Substitutions in a minibinder against an SMI1 / KNR4 family protein

The target is an SMI1 / KNR4 family (SUKH-1) protein from Oceanospirillales.

Target sequence: MNKEFREYLELHINELYSLEGKSFKTRIFSSLEKAIPDSTLEITEVFTSDELEQVWKNFDSHTSELGIAPIAEFYGNMVLCLGHERNNFGKVYYFDFDFGCIGLCDSLSEFSAHVQEG

Starting binder sequence: MTDKEMKEAIERFVKNFGINLRVFAATRAVKKGGPITEEELRELADRNAKRSAKGIIEAYGLEPGSDDVKLLLSLMSEAEEIVFNEVVKEMN

Folding the sequences together gives this model.
């Protein structure tokens, strides 16, 4: 992962951690509601800086072509991802191995605002 | 739901499910600092198979209790056990 993306994560890490344990209805993101069978998701874990490199390696064969990187987990390898390439930098995605990659919104701050508002 | 569609749905489930279990095991071990247990893997496997079945039922508009749903659930249960056992074998 490049230096610019790592710096971006460092700037937003506290906002990420504030989301841990939060639940939200998938309908707050229409793209997500249409794509997956779940009506509610819980952010069970935000990956720590010590974990990220290995987590990225574990997902790399499936997420690298998409230009996304996992940053937090819903249960069961359903992951919240950020875009880290020029064309999608900072955009927020849902990813899982059954239903694929689904764009949620344009920034982590936007994602956080939607989740906090409920 | 046609026989071909059912076969393709099961094949896709088997492929994706195997990947999901292996990545989950590797990722959970990072957090735990050591290998996950067979029980933890079973919990994911059961939840993921149920979730995948729900997705297929909804995508094809299948009626609860129909013969198609009964067949789908039976085939997915068999596939779940086969793939789960292969992943457990790899962990050992």
């Amino acid at each position: 992962m490049n230096k610019e993306f790592r710096e971006y994560l460092e700037l937003h890490i506290n906002e990420l951690y504030s989301l841990e344990g939060k639940s939200f209805k998938t309908r707050i993101f229409s793209s997500l509601e249409k794509a997956i069978p779940d009506s509610t998701l819980e952010i069970t874990e935000v990956f720590t800086s010590d974990e990220l490199e290995q987590v990225w390696k574990n997902f790399d064969s499936h997420t690298s072509e998409l230009g996304i990187a996992p940053i937090a987990e819903f249960y069961g390898n359903m992951v919240l991802c950020l875009g880290h390439e020029r064309n999608n930098f900072g955009k927020v995605y849902y990813f899982d191995f059954d239903f694929g990659c689904i764009g949620l919104c344009d920034s982590l701050s936007e994602f956080s605002a939607h989740v906090q508002e409920g | 739901m046609t026989d071909k569609e059912m076969k393709e749905a099961i094949e896709r489930f088997v492929k994706n499910f195997g990947i999901n279990l292996r990545v989950f095991a590797a990722t959970r071990a990072v957090k735990k600092g050591g290998p996950i247990t067979e029980e933890e893997l079973r919990e994911l496997a059961d939840r993921n198979a149920k979730r995948s079945a729900k997705g297929i039922i909804e995508a094809y508009g299948l009626e609860p209790g129909s013969d198609d749903v009964k067949l789908l659930l039976s085939l997915m249960s068999e596939a779940e056990e086969i793939v789960f056992n292969e992943v457990v074998k790899e962990m050992n």

All structures and outcomes here are computed, not measured, with each effect judged by comparing predicted interfaces.

The first mutant is V30H+L44D. The binder's V30, in helix 1, rests against target E51 and Q54, and its L44, in helix 2, against target G76. The pair ranks level with the starting design, which remains the baseline. H30 keeps only Q54 and D44 just grazes G76, so the original hydrophobic contacts seem to count for little.

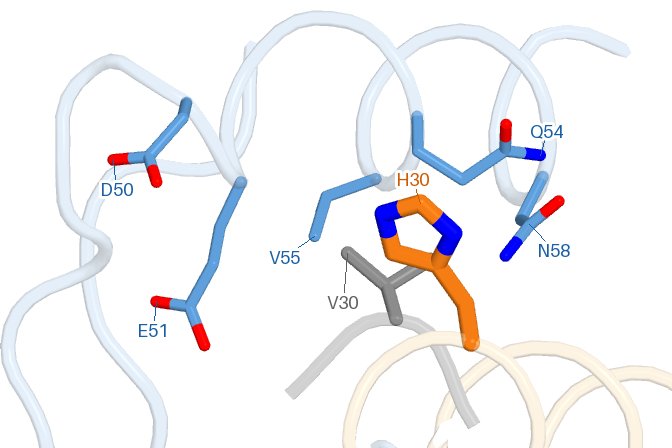
V30H near target E51, Q54 and N58, with the old side chain gray, the new one orange and target residues blue. Here and below, any dashes link polar atoms that lie close in one sampled model; the discussion ignores those that don't recur across predictions.

R47→F replaces a helix 2 arginine that lies against target Y75. This mutant is superior by the score and becomes the baseline. The phenylalanine covers both Y75 and G76, and binder K31 trades its salt bridge with target E51 for one with E73. A flat ring probably suits this loop, where glycine leaves the backbone exposed.

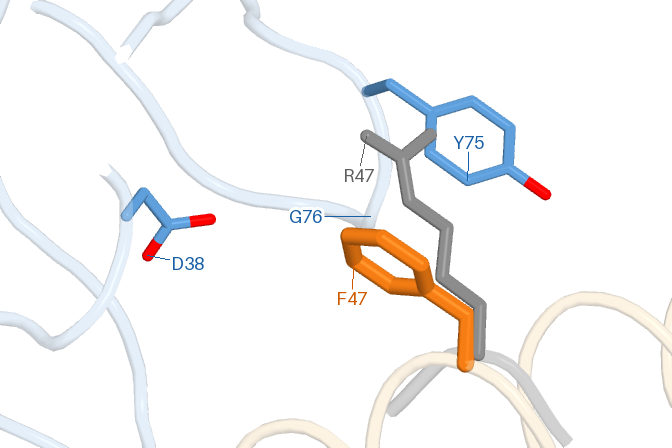
R47F with target D38, Y75 and G76.

F47→V swaps that ring, spanning target Y75 and G76, for a small branched side chain. Predicted affinity is lower, and the phenylalanine stays. Valine reaches only Y75, which suggests that the position needs reach as well as hydrophobicity.

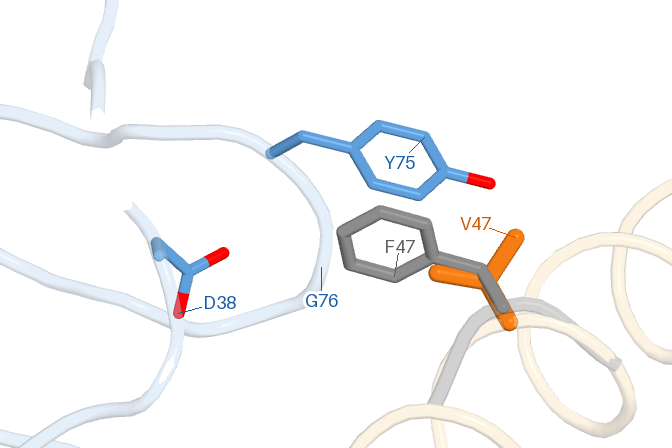
F47V with target D38, Y75 and G76.

In A26F+E43Y, the binder loses an alanine whose backbone hydrogen-bonds to target N58 and a glutamate that only skims target Y75. The mutant ranks lower and is dropped. Y43 settles against Y75, but F26 hardly meets N58, the backbone bond disappears, and binder F47 slips off G76. Either substitution could be responsible.

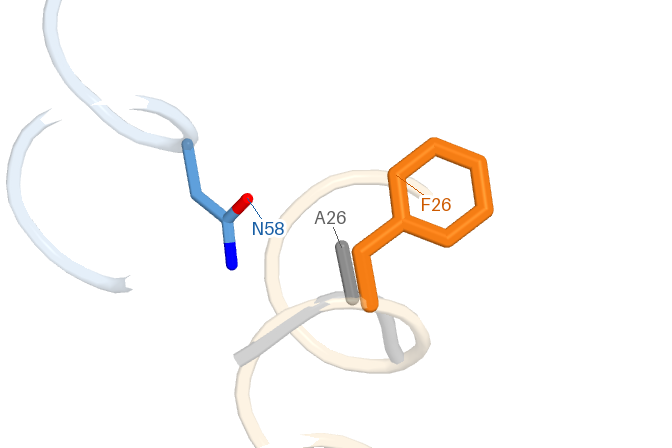
A26F beside target N58.

F24→Y adds a hydroxyl to a helix 1 ring that touches target N77. The score is essentially unchanged, as is the baseline. Tyrosine makes the same contact, and its hydroxyl apparently finds no partner.

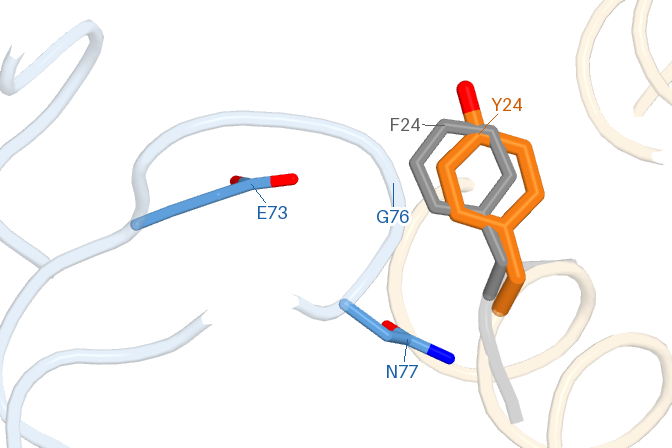
F24Y with target E73, G76 and N77.

Next comes T27V+E43G. Binder T27 hydrogen-bonds to target N58, while E43 sits at the fringe of Y75. Predicted affinity holds steady, and neither substitution is kept. Valine, similar in shape to threonine, leans on N58 without the bond, and binder R28 picks up a salt bridge to target E73. The hydroxyl may be dispensable, or its loss may be offset.

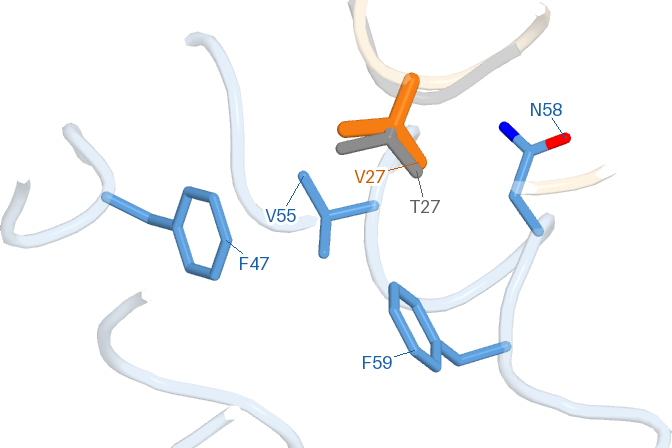
T27V among target F47, V55, N58 and F59.

A26P+K31V alters helix 1, where the backbone of A26 bonds to target N58 and K31 forms salt bridges with target E45 and E73. The combination is predicted to strengthen binding, and both substitutions enter the baseline. P26 nestles against N58, V31 meets E45 and the target's F47, and binder F24 gains F59 and E73. Closer nonpolar packing plausibly outweighs the exposed salt bridges, though the credit cannot be divided between the substitutions.

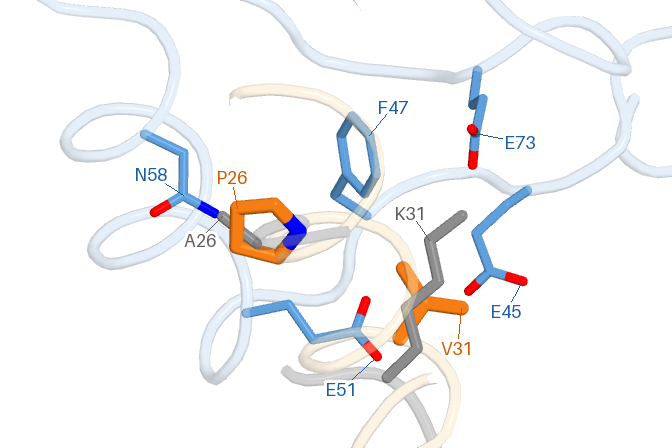
K31V and A26P with target E45, F47, E51, N58 and E73.

R51I+G55L falls in helix 2. Binder R51 forms salt bridges with target D38 and D96, hydrogen-bonds to Y94 and lies along M78 and F99, whereas G55 only brushes P37 and F99. The mutant is far inferior by the score and is discarded. L55 reaches F99, but I51 has no lasting contact with the target. Losing the arginine's network is the likeliest cause, although the bulk of leucine may contribute.

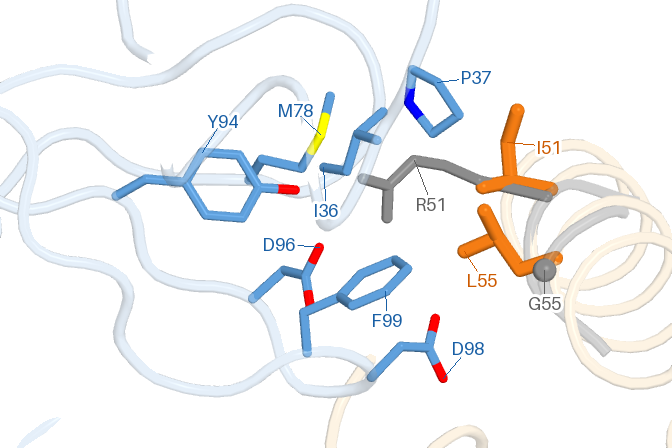
R51I and G55L with target P37, M78, Y94, D96 and F99.

R12→K exchanges a helix 1 arginine that has only glancing contact with target D98. It ranks with the baseline and is not adopted. Lysine keeps the charge and is equally peripheral. Binder N48 loses its hydrogen bond to D98 at no evident cost.

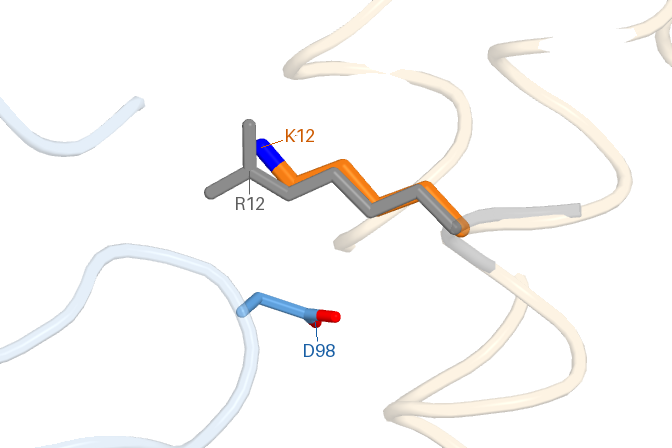
R12K near target D98.

N20D+R51E introduces acids at binder N20, which hydrogen-bonds to target N77 and touches F97, and at R51, the partner of D38 and D96. This is predicted to weaken binding, so the baseline stands. D20 retains the asparagine's contacts, but the new glutamate puts a negative charge beside target D38, and binder K54 loses its bond to the P37 backbone. The charge reversal is the natural suspect, though it is not tested alone.

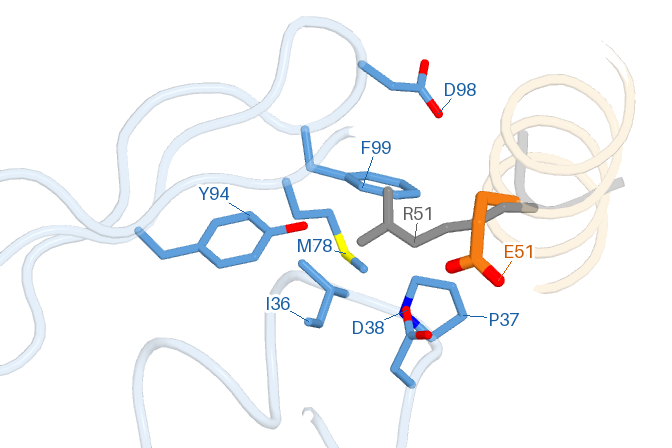
R51E with target D38, M78, Y94 and F99.

F24→T shrinks a binder side chain that now touches target F59, E73, N77, M78, V79 and F97. The score hardly moves, and F24 is retained. Threonine keeps only N77, so the contacts do not explain why the loss is tolerated.

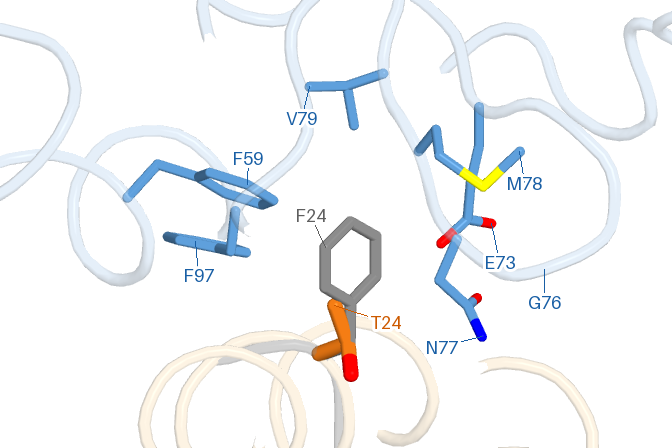
F24T with target F59, E73, N77, M78, V79 and F97.

F47→Y modifies the binder ring lying over target Y75, G76 and M78. Predicted affinity is about the same, leaving the baseline in place. Tyrosine still covers Y75 and G76, and binder N48 shifts its hydrogen bond from D98 to the G76 backbone. The shared ring seems to be what matters.

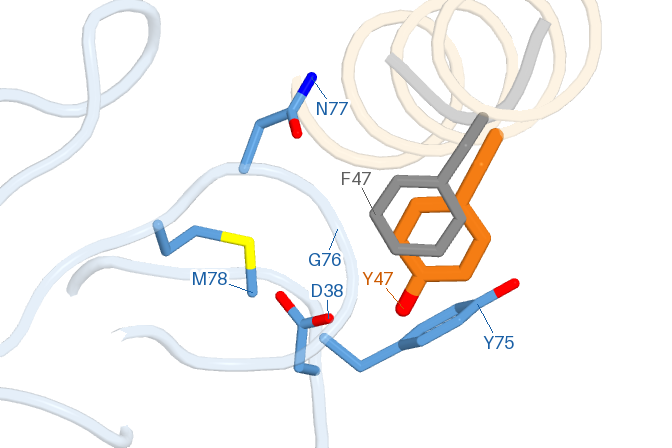
F47Y with target Y75, G76 and M78.

N20Y+N48K replaces two binder asparagines. N20 bonds to target N77 and touches F97, while N48 touches N77 and bonds to D98. The mutant ranks far lower and is set aside. Y20 preserves its contacts and K48 even gains a salt bridge to D96, but binder F24 and F47 lose M78, and K54 loses its bond to P37. Larger side chains may crowd the N77 loop, though the contacts alone do not account for so large a drop.

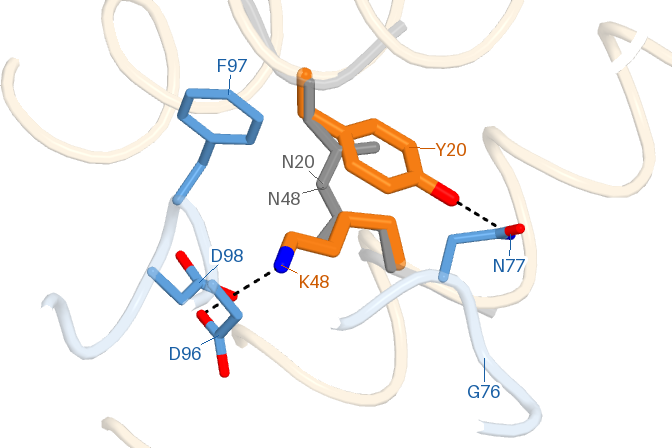
N20Y and N48K with target N77, D96, F97 and D98.

In N16Y+F47W, the binder gives up an asparagine that hydrogen-bonds to the backbone of target F97, along with the phenylalanine over Y75, G76 and M78. The result is inferior by the score and is not carried forward. W47 touches the same residues, while Y16 rests on F97 without the bond. That lost bond is a plausible cause, but a cost from the larger tryptophan cannot be excluded.

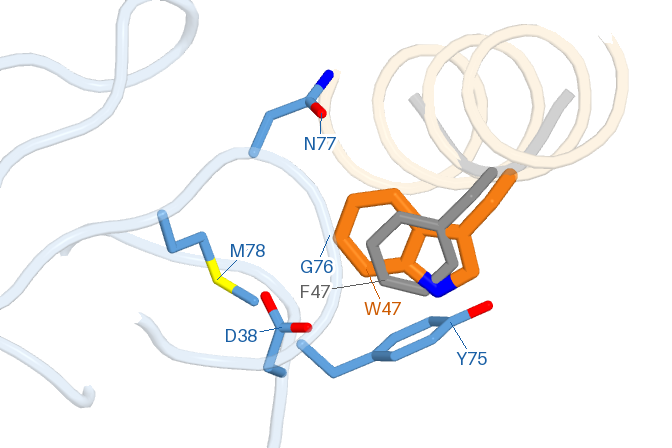
F47W with target Y75, G76 and M78.

T27Y+V30S returns to helix 1. Binder T27 sits among the target's F47, V55 and F59 and bonds to N58, and V30 touches E51 and Q54. Predicted affinity falls, and the baseline is kept. Y27 bonds to E73 and S30 to N58, yet binder F24 loses F59, E73 and M78. Since F24 proved replaceable, the trouble may lie in fitting tyrosine into a threonine-sized space, or in the serine.

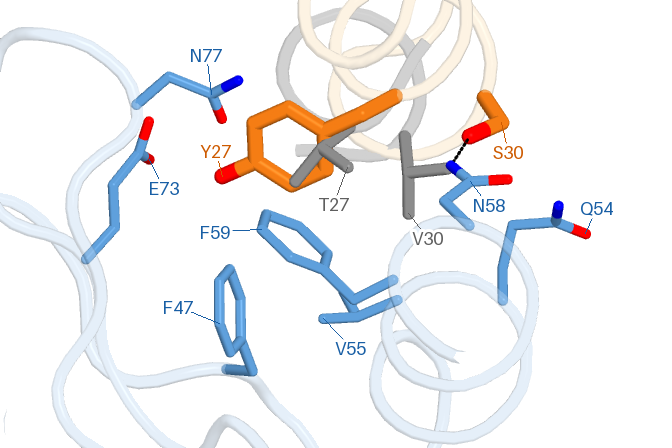
T27Y and V30S with target F47, Q54, V55, N58, F59 and E73.

I19→N makes a polar residue of a helix 1 isoleucine that lies against target H62 and F97. This mutant ranks higher and becomes the baseline. Asparagine touches the same residues, while binder N48 moves its bond from D98 to the G76 backbone. That shift also accompanies the neutral F47→Y, so the contacts leave the gain unexplained.

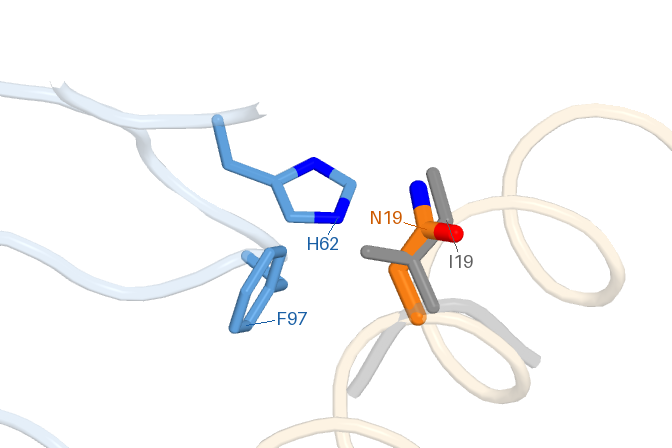
I19N with target H62 and F97.

The best design overall therefore carries I19N+A26P+K31V+R47F. It is far superior to the start by the score, and its interface is predicted with confidence.

Final binder sequence: MTDKEMKEAIERFVKNFGNNLRVFAPTRAVVKGGPITEEELRELADFNAKRSAKGIIEAYGLEPGSDDVKLLLSLMSEAEEIVFNEVVKEMN

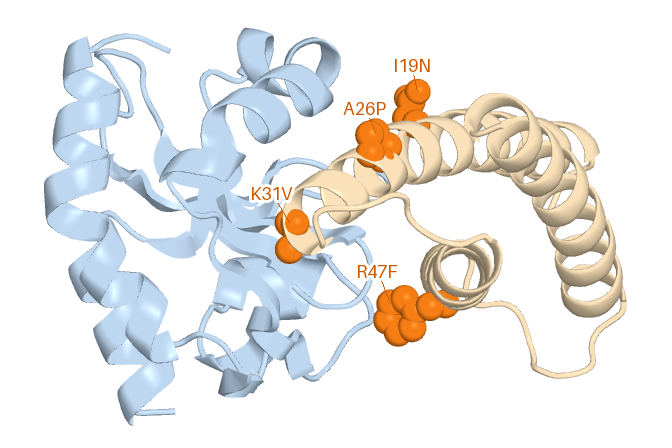
The final complex, with the target pale blue, the binder pale orange and side chains that differ from the start as orange spheres.

On helix 2, the predictions favor arginine at binder position 51, facing target D38, D96 and Y94, and phenylalanine or tyrosine at 47, covering Y75 and G76. On helix 1 they favor asparagine at 19 beside H62 and F97, a compact threonine or valine at 27, and proline at 26 together with valine at 31, against N58 and the target's E45 and F47. The asparagines at 16, 20 and 48, which bond to the F97 and G76–N77 loops, appear worth keeping, although the evidence comes from paired substitutions. Position 24 is tolerant despite its broad contact, and 12 accepts either arginine or lysine.

The predictions disfavor valine or arginine at 47 and the mutants that put isoleucine or an acid at 51. Those that bring bulky rings to 16, 20, 26 or 27 also rank lower, each with a second substitution present, even when they form new contacts.